User: Which surface of G5P, the DNA-binding protein of Pseudomonas phage Pf3, does this antibody Fv cover?

Target: MNIQITFTDSVRQGTSAKGNPYTFQEGFLHLEDKPFPLQCQFFVESVIPAGSYQVPYRINVNNGRPELAFDFKAMKRA

Starting Fv: VH: QVQLQQPGTELVKPGASVKLSCKASGYNFILSFMHWVKQRPGQGLEWIGHIFPGNGNKNYNEKFKRMATLTVDKSSSTAYMQLSSLTSEDSAVYYCARAPYKRPAVMDYWGQGTSVTVSS VL: EIQMTQTTSSLSASLGDRVTISCRASQDINDYLNWYQQKPDGTVKLLIYYADNLHSGVPSRFSGSGSGTDYSLTISNLEQEDIATYFCQQVFLSPYTFGGGTKLEIK

In silico complex, binder last:
């Protein structure tokens, strides 16, 4: 399954409570039934160049909760 | 059709501030990025930063972060850049340029630029 | 930050010529490269985005090519209106840096 995400160059970096580094990057989810894209923050391993991408994803269930798992390594520039 | 209107000239004394305007028309202002670019006389272009009017988020070139402030007025579709503590090194033409929402760093339409002169 | 180099600062050519302007990045920018035209009056227009995509309304005599660190803008069948300075810009990583420009003149 693929979804379009538009990433911006807005990035926040920090350290988790356990001392692990993390990177959040601002992106916008494109949904066909919405007039405006949805602003989100995404965990990323490295900064993604600002732009629009077709991003593969899977729906996982973790402790009874649905979660989206994005494959940014397999994404294609849109 | 997309238009970005900038005043032609600004004269400013050293140490003062100036607020440059960029009035947008012909597109969805809140769903596009506004960039600002500096060009000193006879020289190349420097990217200052951008703002997304839809949420007010900004990103700056570190070189300009201490002297440039980007804002928008959504009701008038106008972007602003305030430059503070000006020196002669800040005399330049300052362009605004929009980027479409889906290509945030592709500056597809530019204003005519505002020529800022810093002199005593 | 990523440095962009346009080694040729000035270029002279005749009407009808084919002209190539070069741009080199200090690291791989994966085709995140735009080309702009600045007329003598200061007017700036986008020509090419993402290395080889022609912007709407730009004449087809303009084309972009390259990959990795080396990129080129080609103007075929040079016309008088093409007198301008041409800038590349990387948009791979912020800050989005420009090349120094190549000024094109007609002999």
């Amino acid at each position: 399954m693929n979804i379009q995400i538009t990433f911006t160059d807005s990035v926040r970096q920090g350290t988790s409570a356990k001392g692990n580094p993390y990177t959040f990057q601002e992106g916008f989810l494109h949904l066909e039934d919405k007039p405006f894209p949805l602003q989100c923050q995404f965990f990323v391993e490295s900064v993604i160049p600002a732009g629009s991408y077709q991003v593969p994803y899977r729906i996982n269930v973790n402790n009874g909760r649905p979660e989206l798992a994005f494959d940014f390594k397999a994404m294609k520039r849109a | 059709q997309v238009q970005l209107q900038q005043p032609g000239t600004e004269l400013v004394k050293p140490g003062a501030s100036v607020k440059l305007s960029c009035k947008a028309s012909g597109y969805n202002f809140i769903l596009s990025f506004m960039h600002w670019v500096k060009q000193r006389p006879g020289q190349g272009l420097e990217w200052i930063g951008h703002i997304f009017p839809g949420n007010g988020n900004k990103n700056y070139n570190e070189k300009f972060k201490r002297m440039a402030t980007l804002t928008v007025d959504k009701s008038s579709s106008t972007a602003y850049m305030q430059l503070s503590s000006l020196t002669s090194e800040d005399s330049a033409v300052y362009y605004c340029a929009r980027a479409p929402y889906k290509r945030p760093a592709v500056m597809d339409y530019w204003g005519q630029g505002t020529s800022v002169t810093v002199s005593s | 930050e990523i440095q962009m180099t346009q080694t040729t600062s000035s270029l002279s050519a005749s009407l009808g010529d084919r002209v190539t302007i070069s741009c080199r990045a200090s690291q791989d920018i994966n085709d995140y490269l735009n080309w702009y035209q600045q007329k003598p009056d200061g007017t700036v227009k986008l020509l090419i985005y993402y290395a080889d995509n022609l912007h709407s309304g730009v004449p087809s005599r303009f084309s972009g090519s390259g990959s990795g660190t080396d990129y080129s803008l080609t103007i075929s069948n040079l016309e008088q209106e093409d007198i301008a300075t041409y800038f590349c810009q990387q948009v791979f990583l912020s800050p989005y840096t420009f090349g120094g420009g190549t000024k094109l003149e007609i002999k």

Model: It covers several strands and adjoining loops. The heavy chain (HC) meets an aromatic patch around Phe28, His30 and Phe36, the light chain (LC) lies over Val47, Pro49 and Arg77, and both reach Asp9. Residues without a chain label are the target's, and numbering is sequential along each chain. Every structure and effect is computed, with outcomes resting on a predicted rating of the interface rather than on measurement.

User: For HC p.Leu31Phe / LC p.Val91Phe / LC p.Phe92Val, which way does binding move?

Model: Neither way, in the prediction, so the start remains the working design. HC Phe31 rests on Phe36 and Pro37 as leucine does, LC Val92 still meets Pro49, and LC Phe91 only grazes the target. These hydrophobic exchanges cover much the same ground.

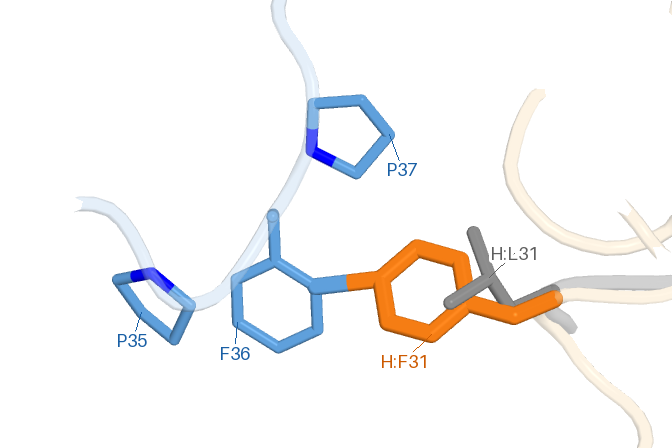
HC p.Leu31Phe beside Phe36 and Pro37, with the old side chain gray, the new one orange and target residues blue. Only one of the repeated predictions is pictured each time, with dashes for its possible hydrogen bonds; a bond that most other predictions lack is treated as absent in the text.

User: Does LC p.Tyr32Phe / LC p.Val91Ile / LC p.Phe92Tyr improve complementarity?

Model: Yes, predicted binding improves, and this becomes the working design. LC Phe32 gives up a hydrogen bond to Tyr53 but stays against Pro49 and Arg77. LC Tyr92 keeps a ring on Pro49, LC Ile91 makes no steady contact, and HC Pro104 gains Gly51. The hydroxyl at LC 32 seems dispensable, though no single substitution can be credited.

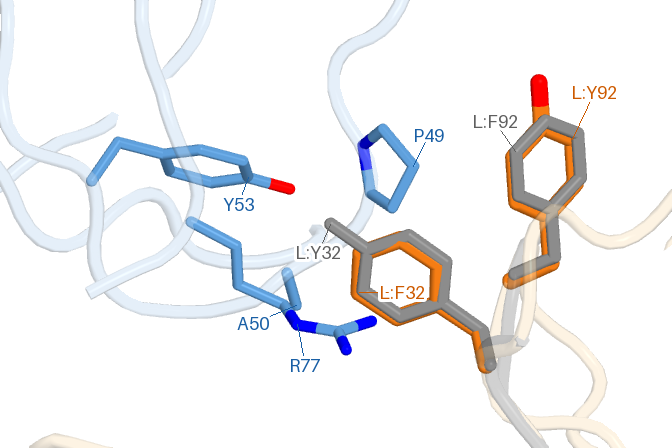
LC p.Tyr32Phe / LC p.Phe92Tyr near Pro49, Tyr53 and Arg77.

User: Is HC p.Tyr101Ser / HC p.Pro104Ile / LC p.Phe32Tyr expected to enhance or reduce affinity?

Model: It is expected to reduce it sharply, and no reliable complex emerges. Serine probably cannot replace the HC Tyr101 ring against His30 and Pro37, and losing HC Pro104 may loosen CDR-H3 over Thr6, Ala50 and Gly51.

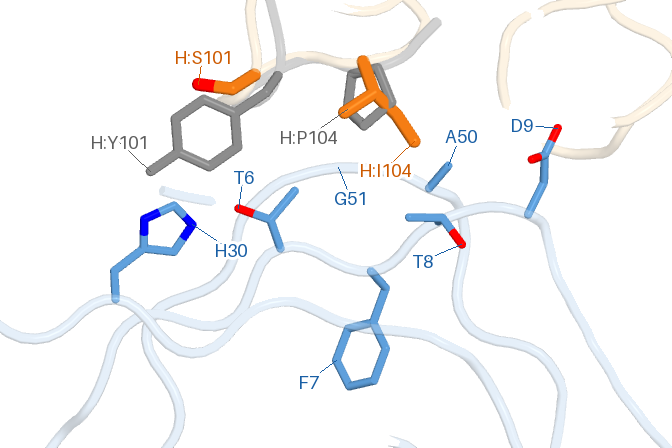
HC p.Pro104Ile / HC p.Tyr101Ser near Thr6, His30 and Ala50.

User: Is HC p.Ile30Val / HC p.Asn59Val / LC p.Asp31Tyr deleterious?

Model: No, it is predicted to be neutral and is not kept. HC Val59 trades hydrogen bonding to Asp9 for packing on Asp9 and Ser10, so that bond looks expendable. HC Val30 draws back from Phe36, and LC 31 still only brushes Arg77.

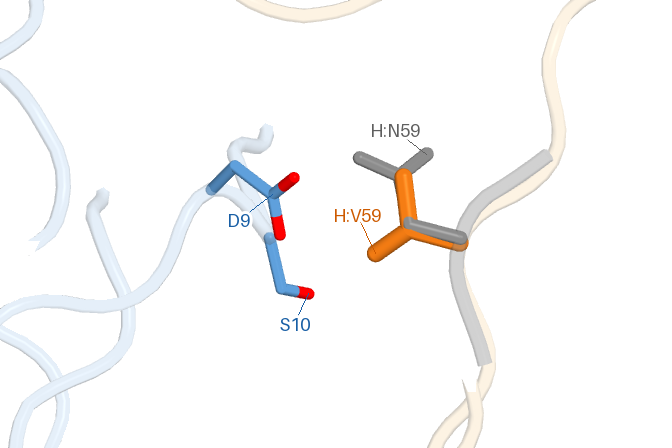
HC p.Asn59Val beside Asp9 and Ser10.

User: Is HC p.Phe52Tyr / HC p.Pro104Asp / LC p.Tyr50Asp a neutral change?

Model: No, it is predicted to be highly detrimental, leaving the binding mode uncertain. Aspartates replace the proline against Thr6 and Ala50 and the ring against Arg77, perhaps putting charge where packing is needed. HC 52, previously on Phe28, changes too, so the cause is unresolved.

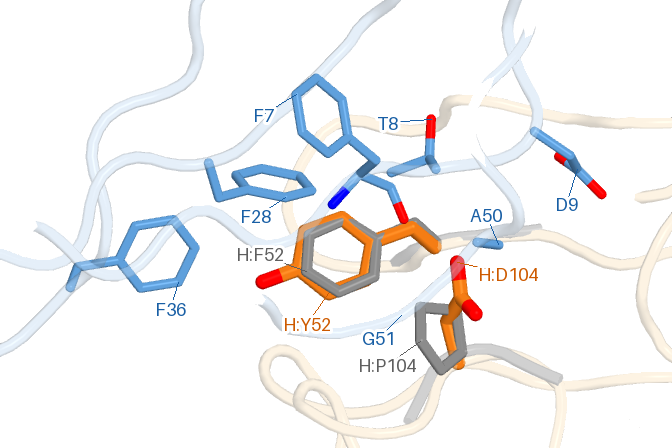
HC p.Pro104Asp / HC p.Phe52Tyr, laid onto the earlier pose, near Phe28, Ala50 and Gly51.

User: Does HC p.Asn59Trp / LC p.Phe32Ile / LC p.Leu93Gln hold the target more firmly than the working design?

Model: No, far less firmly in the model, which finds no convincing placement. Tryptophan may crowd Asp9 where the smaller valine fits. The light chain also loses its ring on Pro49 and Arg77, and a polar side chain replaces the leucine on Val47.

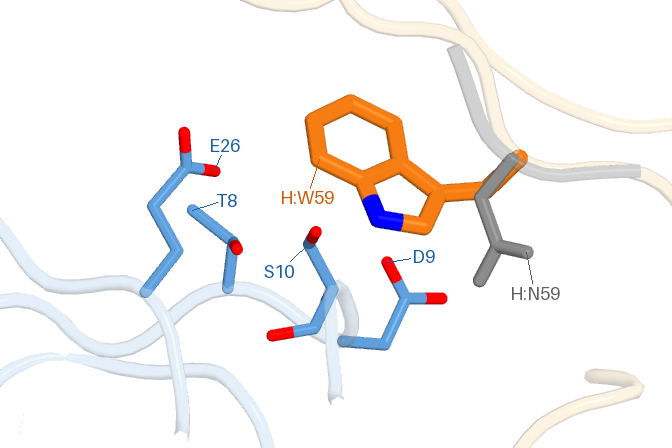
HC p.Asn59Trp near Thr8, Asp9 and Ser10.

User: In which direction does HC p.Tyr101Trp / HC p.Val106Ile / LC p.Asn30Gly shift binding?

Model: Upward: predicted binding improves, making this the working design. HC Tyr101 touches Pro37 and hydrogen-bonds to His30; tryptophan drops that bond but spreads across Thr6, Phe28, His30 and Pro37. The broader ring plausibly suits this patch, although the other substitutions, which scarcely reach the target, could act through loop shape.

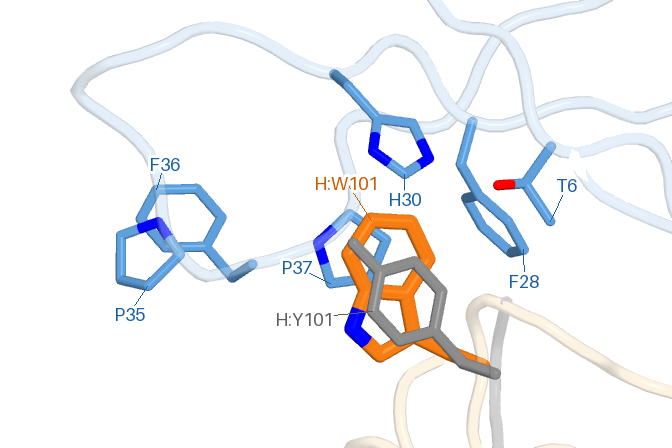
HC p.Tyr101Trp among Thr6, Phe28, His30 and Pro37.

User: Does HC p.Asn55Tyr / HC p.Trp101Tyr / HC p.Ala105Gly fit the target better?

Model: No, predicted binding is about the same, and the working design stands. HC Tyr101 retreats from Thr6 and Phe28. HC Tyr55 exchanges hydrogen bonds to Glu26 and Gln39 for packing on Phe28, Phe36 and Gln39, plus a bond to the Pro37 backbone. One ring may make up for the other.

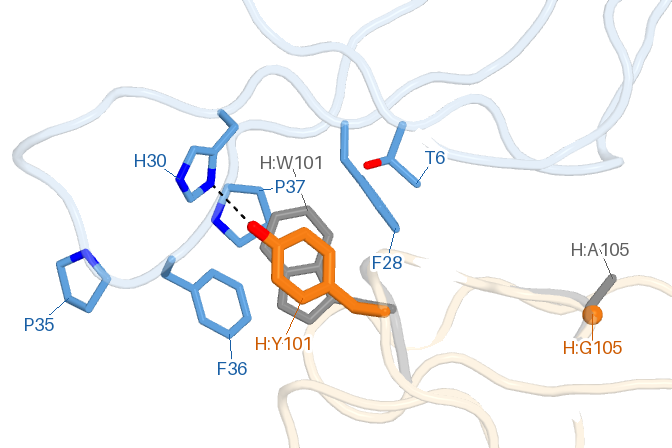
HC p.Trp101Tyr / HC p.Ala105Gly near Phe28, His30 and Pro37.

User: Should HC p.Lys102Arg / LC p.Phe32Tyr / LC p.Tyr50Phe raise or lower affinity?

Model: It is expected to lower it greatly. HC Arg102 keeps the lysine's contacts with His30 and Ser52 and adds a hydrogen bond to His30. LC Tyr32 regains its bond to Tyr53, and LC Phe50 stays on Arg77. These contacts do not explain the drop.

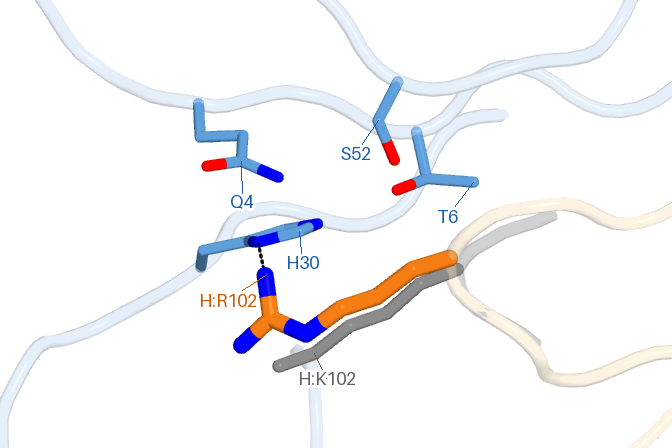
HC p.Lys102Arg beside His30 and Ser52.

User: Does HC p.Phe33Val / HC p.Lys102Tyr / LC p.Tyr96Met harm binding?

Model: Yes, the predicted harm is large. HC Val33 no longer reaches Thr8, and LC Met96 loses both the hydrogen bond and the packing with Asp9. HC Tyr102 holds Ser52 through its backbone but leaves His30. Removing two rings probably leaves Thr8 and Asp9 poorly enclosed.

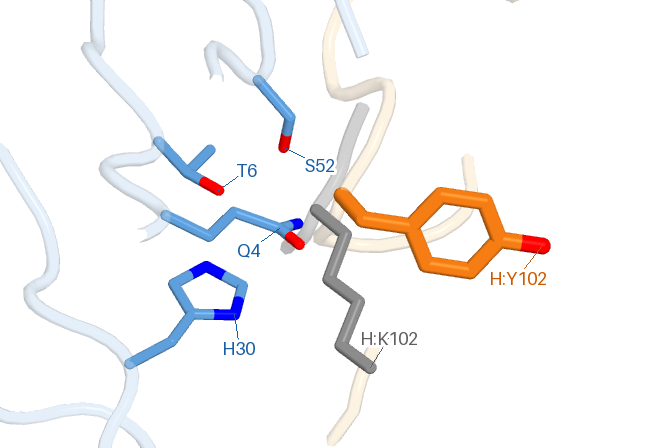
HC p.Lys102Tyr beside His30 and Ser52.

User: Is HC p.Asn55Ser / LC p.Leu93Phe / LC p.Tyr96His neutral for binding?

Model: No, it is predicted to be detrimental. HC Ser55 loses the bonds to Glu26 and Gln39 with nothing in exchange. LC Phe93 stays on Val47. LC His96 still hydrogen-bonds to Asp9 but stops packing there, and HC His50 and HC Asn59 each lose a contact with it, suggesting a looser polar cluster.

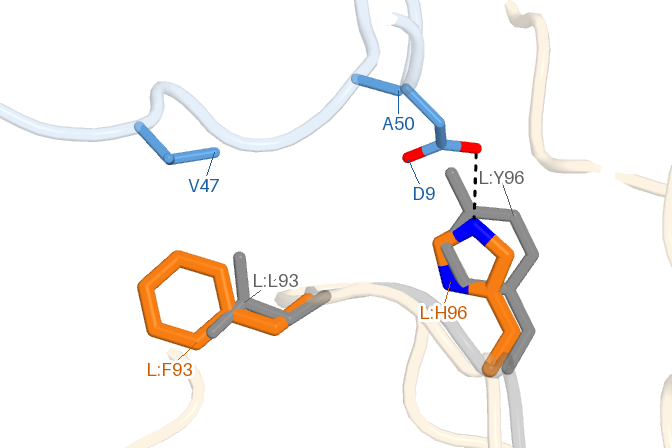
LC p.Tyr96His / LC p.Leu93Phe near Asp9 and Val47.

User: Is the target bound more tightly with HC p.Asn55Arg / LC p.Tyr50Ile / LC p.Tyr96His?

Model: No, much more weakly, by the prediction. HC Arg55 lies on Phe36 without pairing with Glu26, and LC Ile50 hardly reaches Arg77, perhaps for lack of a flat face for the arginine. LC His96 keeps both Asp9 contacts this time, but HC His50 loses its hydrogen bond there.

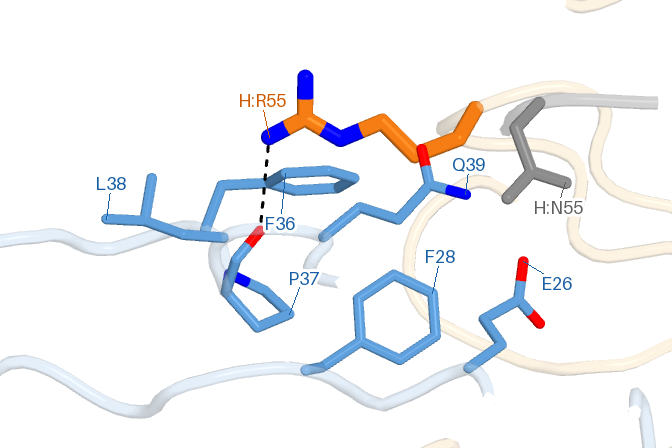
HC p.Asn55Arg near Glu26, Phe36 and Gln39.

User: Which way does binding go with HC p.Phe33Tyr / LC p.Gly30Ile / LC p.Tyr50Arg?

Model: Steeply downward in the prediction, with no trustworthy pose. LC Arg50 could repel Arg77, where tyrosine packs. Added bulk at LC 30, or a hydroxyl on the HC 33 ring beside Thr8, might also interfere.

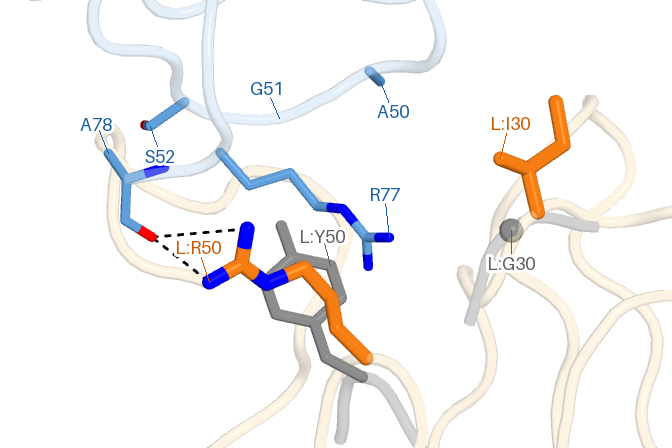
LC p.Tyr50Arg / LC p.Gly30Ile near Ser52 and Arg77.

User: Does HC p.Leu31Ser / HC p.Asn57Tyr / LC p.Tyr50Trp improve the fit?

Model: No, modelled binding worsens greatly. HC Ser31 lets go of Phe36 and Pro37, and HC Trp101 slips off Phe28. HC Tyr57 leaves Glu26 for Asp9 and Ser10, while LC Trp50 stays on Arg77. The new polar contacts apparently cannot offset the uncovered hydrophobic surface.

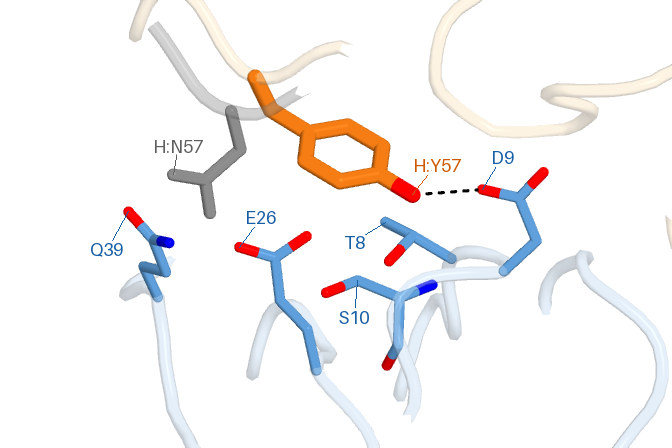
HC p.Asn57Tyr near Asp9, Ser10 and Glu26.

User: Is HC p.Phe33Ser / HC p.Phe52Tyr / HC p.Asn55Gln likely to enhance affinity or reduce it?

Model: It is expected to reduce it. HC Ser33 loses Thr8, both HC Tyr52 and HC Trp101 lose Phe28, and HC Gln55 keeps Gln39 but not Glu26. Thinner aromatic packing is a plausible cause.

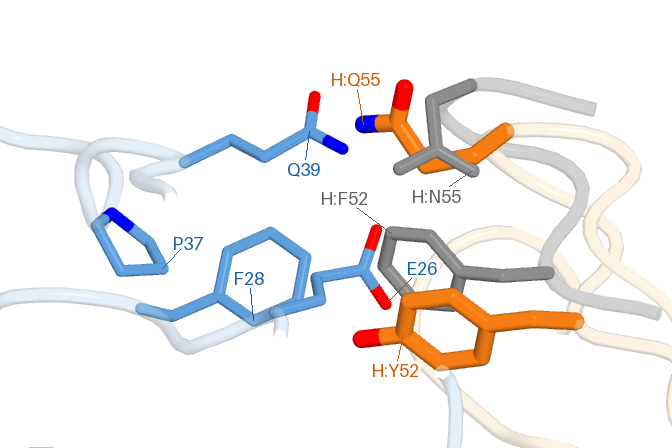
HC p.Asn55Gln / HC p.Phe52Tyr near Glu26, Phe28 and Gln39.

User: Is HC p.Phe33Tyr / HC p.Pro104Thr / LC p.Tyr92Ile deleterious?

Model: Yes, severely so in the prediction, and the complex cannot be placed with confidence. The substitutions alter the packing on Thr8, on Thr6 and Ala50, and on Pro49. Since valine is tolerated at LC 92 earlier, suspicion falls more on the heavy-chain pair.

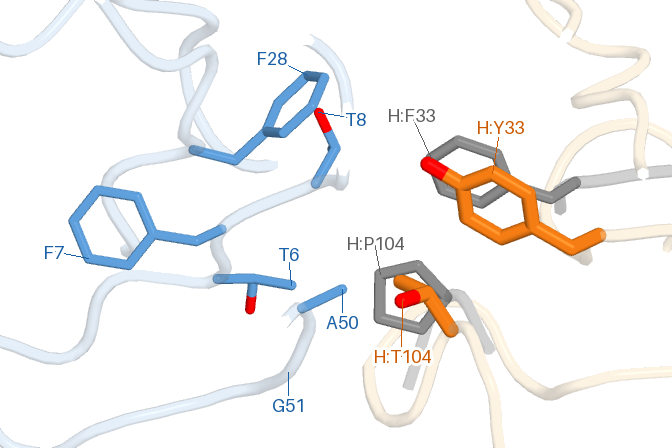
HC p.Pro104Thr / HC p.Phe33Tyr near Thr6, Thr8 and Ala50.

User: Which design is best overall, and what does this target want?

Model: The best carries HC p.Tyr101Trp / HC p.Val106Ile / LC p.Asn30Gly / LC p.Tyr32Phe / LC p.Val91Ile / LC p.Phe92Tyr. It is predicted to bind far better than the start, with moderate confidence in the interface.

Final Fv: VH: QVQLQQPGTELVKPGASVKLSCKASGYNFILSFMHWVKQRPGQGLEWIGHIFPGNGNKNYNEKFKRMATLTVDKSSSTAYMQLSSLTSEDSAVYYCARAPWKRPAIMDYWGQGTSVTVSS VL: EIQMTQTTSSLSASLGDRVTISCRASQDIGDFLNWYQQKPDGTVKLLIYYADNLHSGVPSRFSGSGSGTDYSLTISNLEQEDIATYFCQQIYLSPYTFGGGTKLEIK

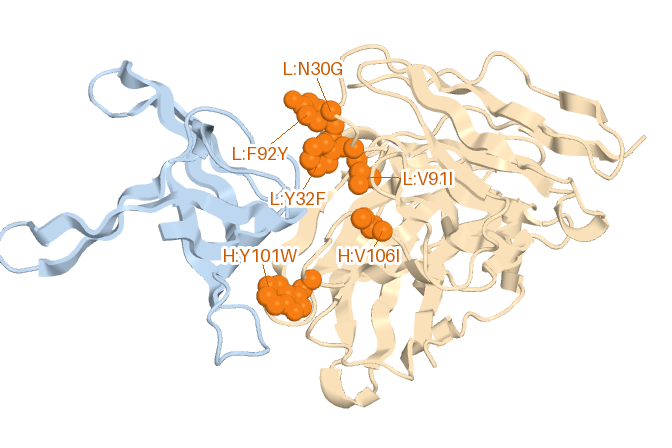
The final complex, with the target pale blue, the binder pale orange and side chains that differ from the start as orange spheres.

The predictions favor hydrophobic cover over Phe28, His30, Phe36 and Pro37: a large ring at HC 101, phenylalanine at HC 52, and leucine or phenylalanine at HC 31. They also favor LC Phe32 and LC Tyr92 on Pro49, LC Leu93 on Val47, and HC His50 and LC Tyr96 as hydrogen-bond partners for Asp9. Beside Gln39, HC 55 suits asparagine, or possibly tyrosine.

Every variant replacing HC Phe33, HC Lys102, HC Pro104, LC Tyr50 or LC Tyr96 fares worse, though always alongside other substitutions. The predictions thus favor keeping these, and avoiding small polar residues on the hydrophobic patch, charge at HC 104 or LC 50, and trading packing away for extra hydrogen bonds.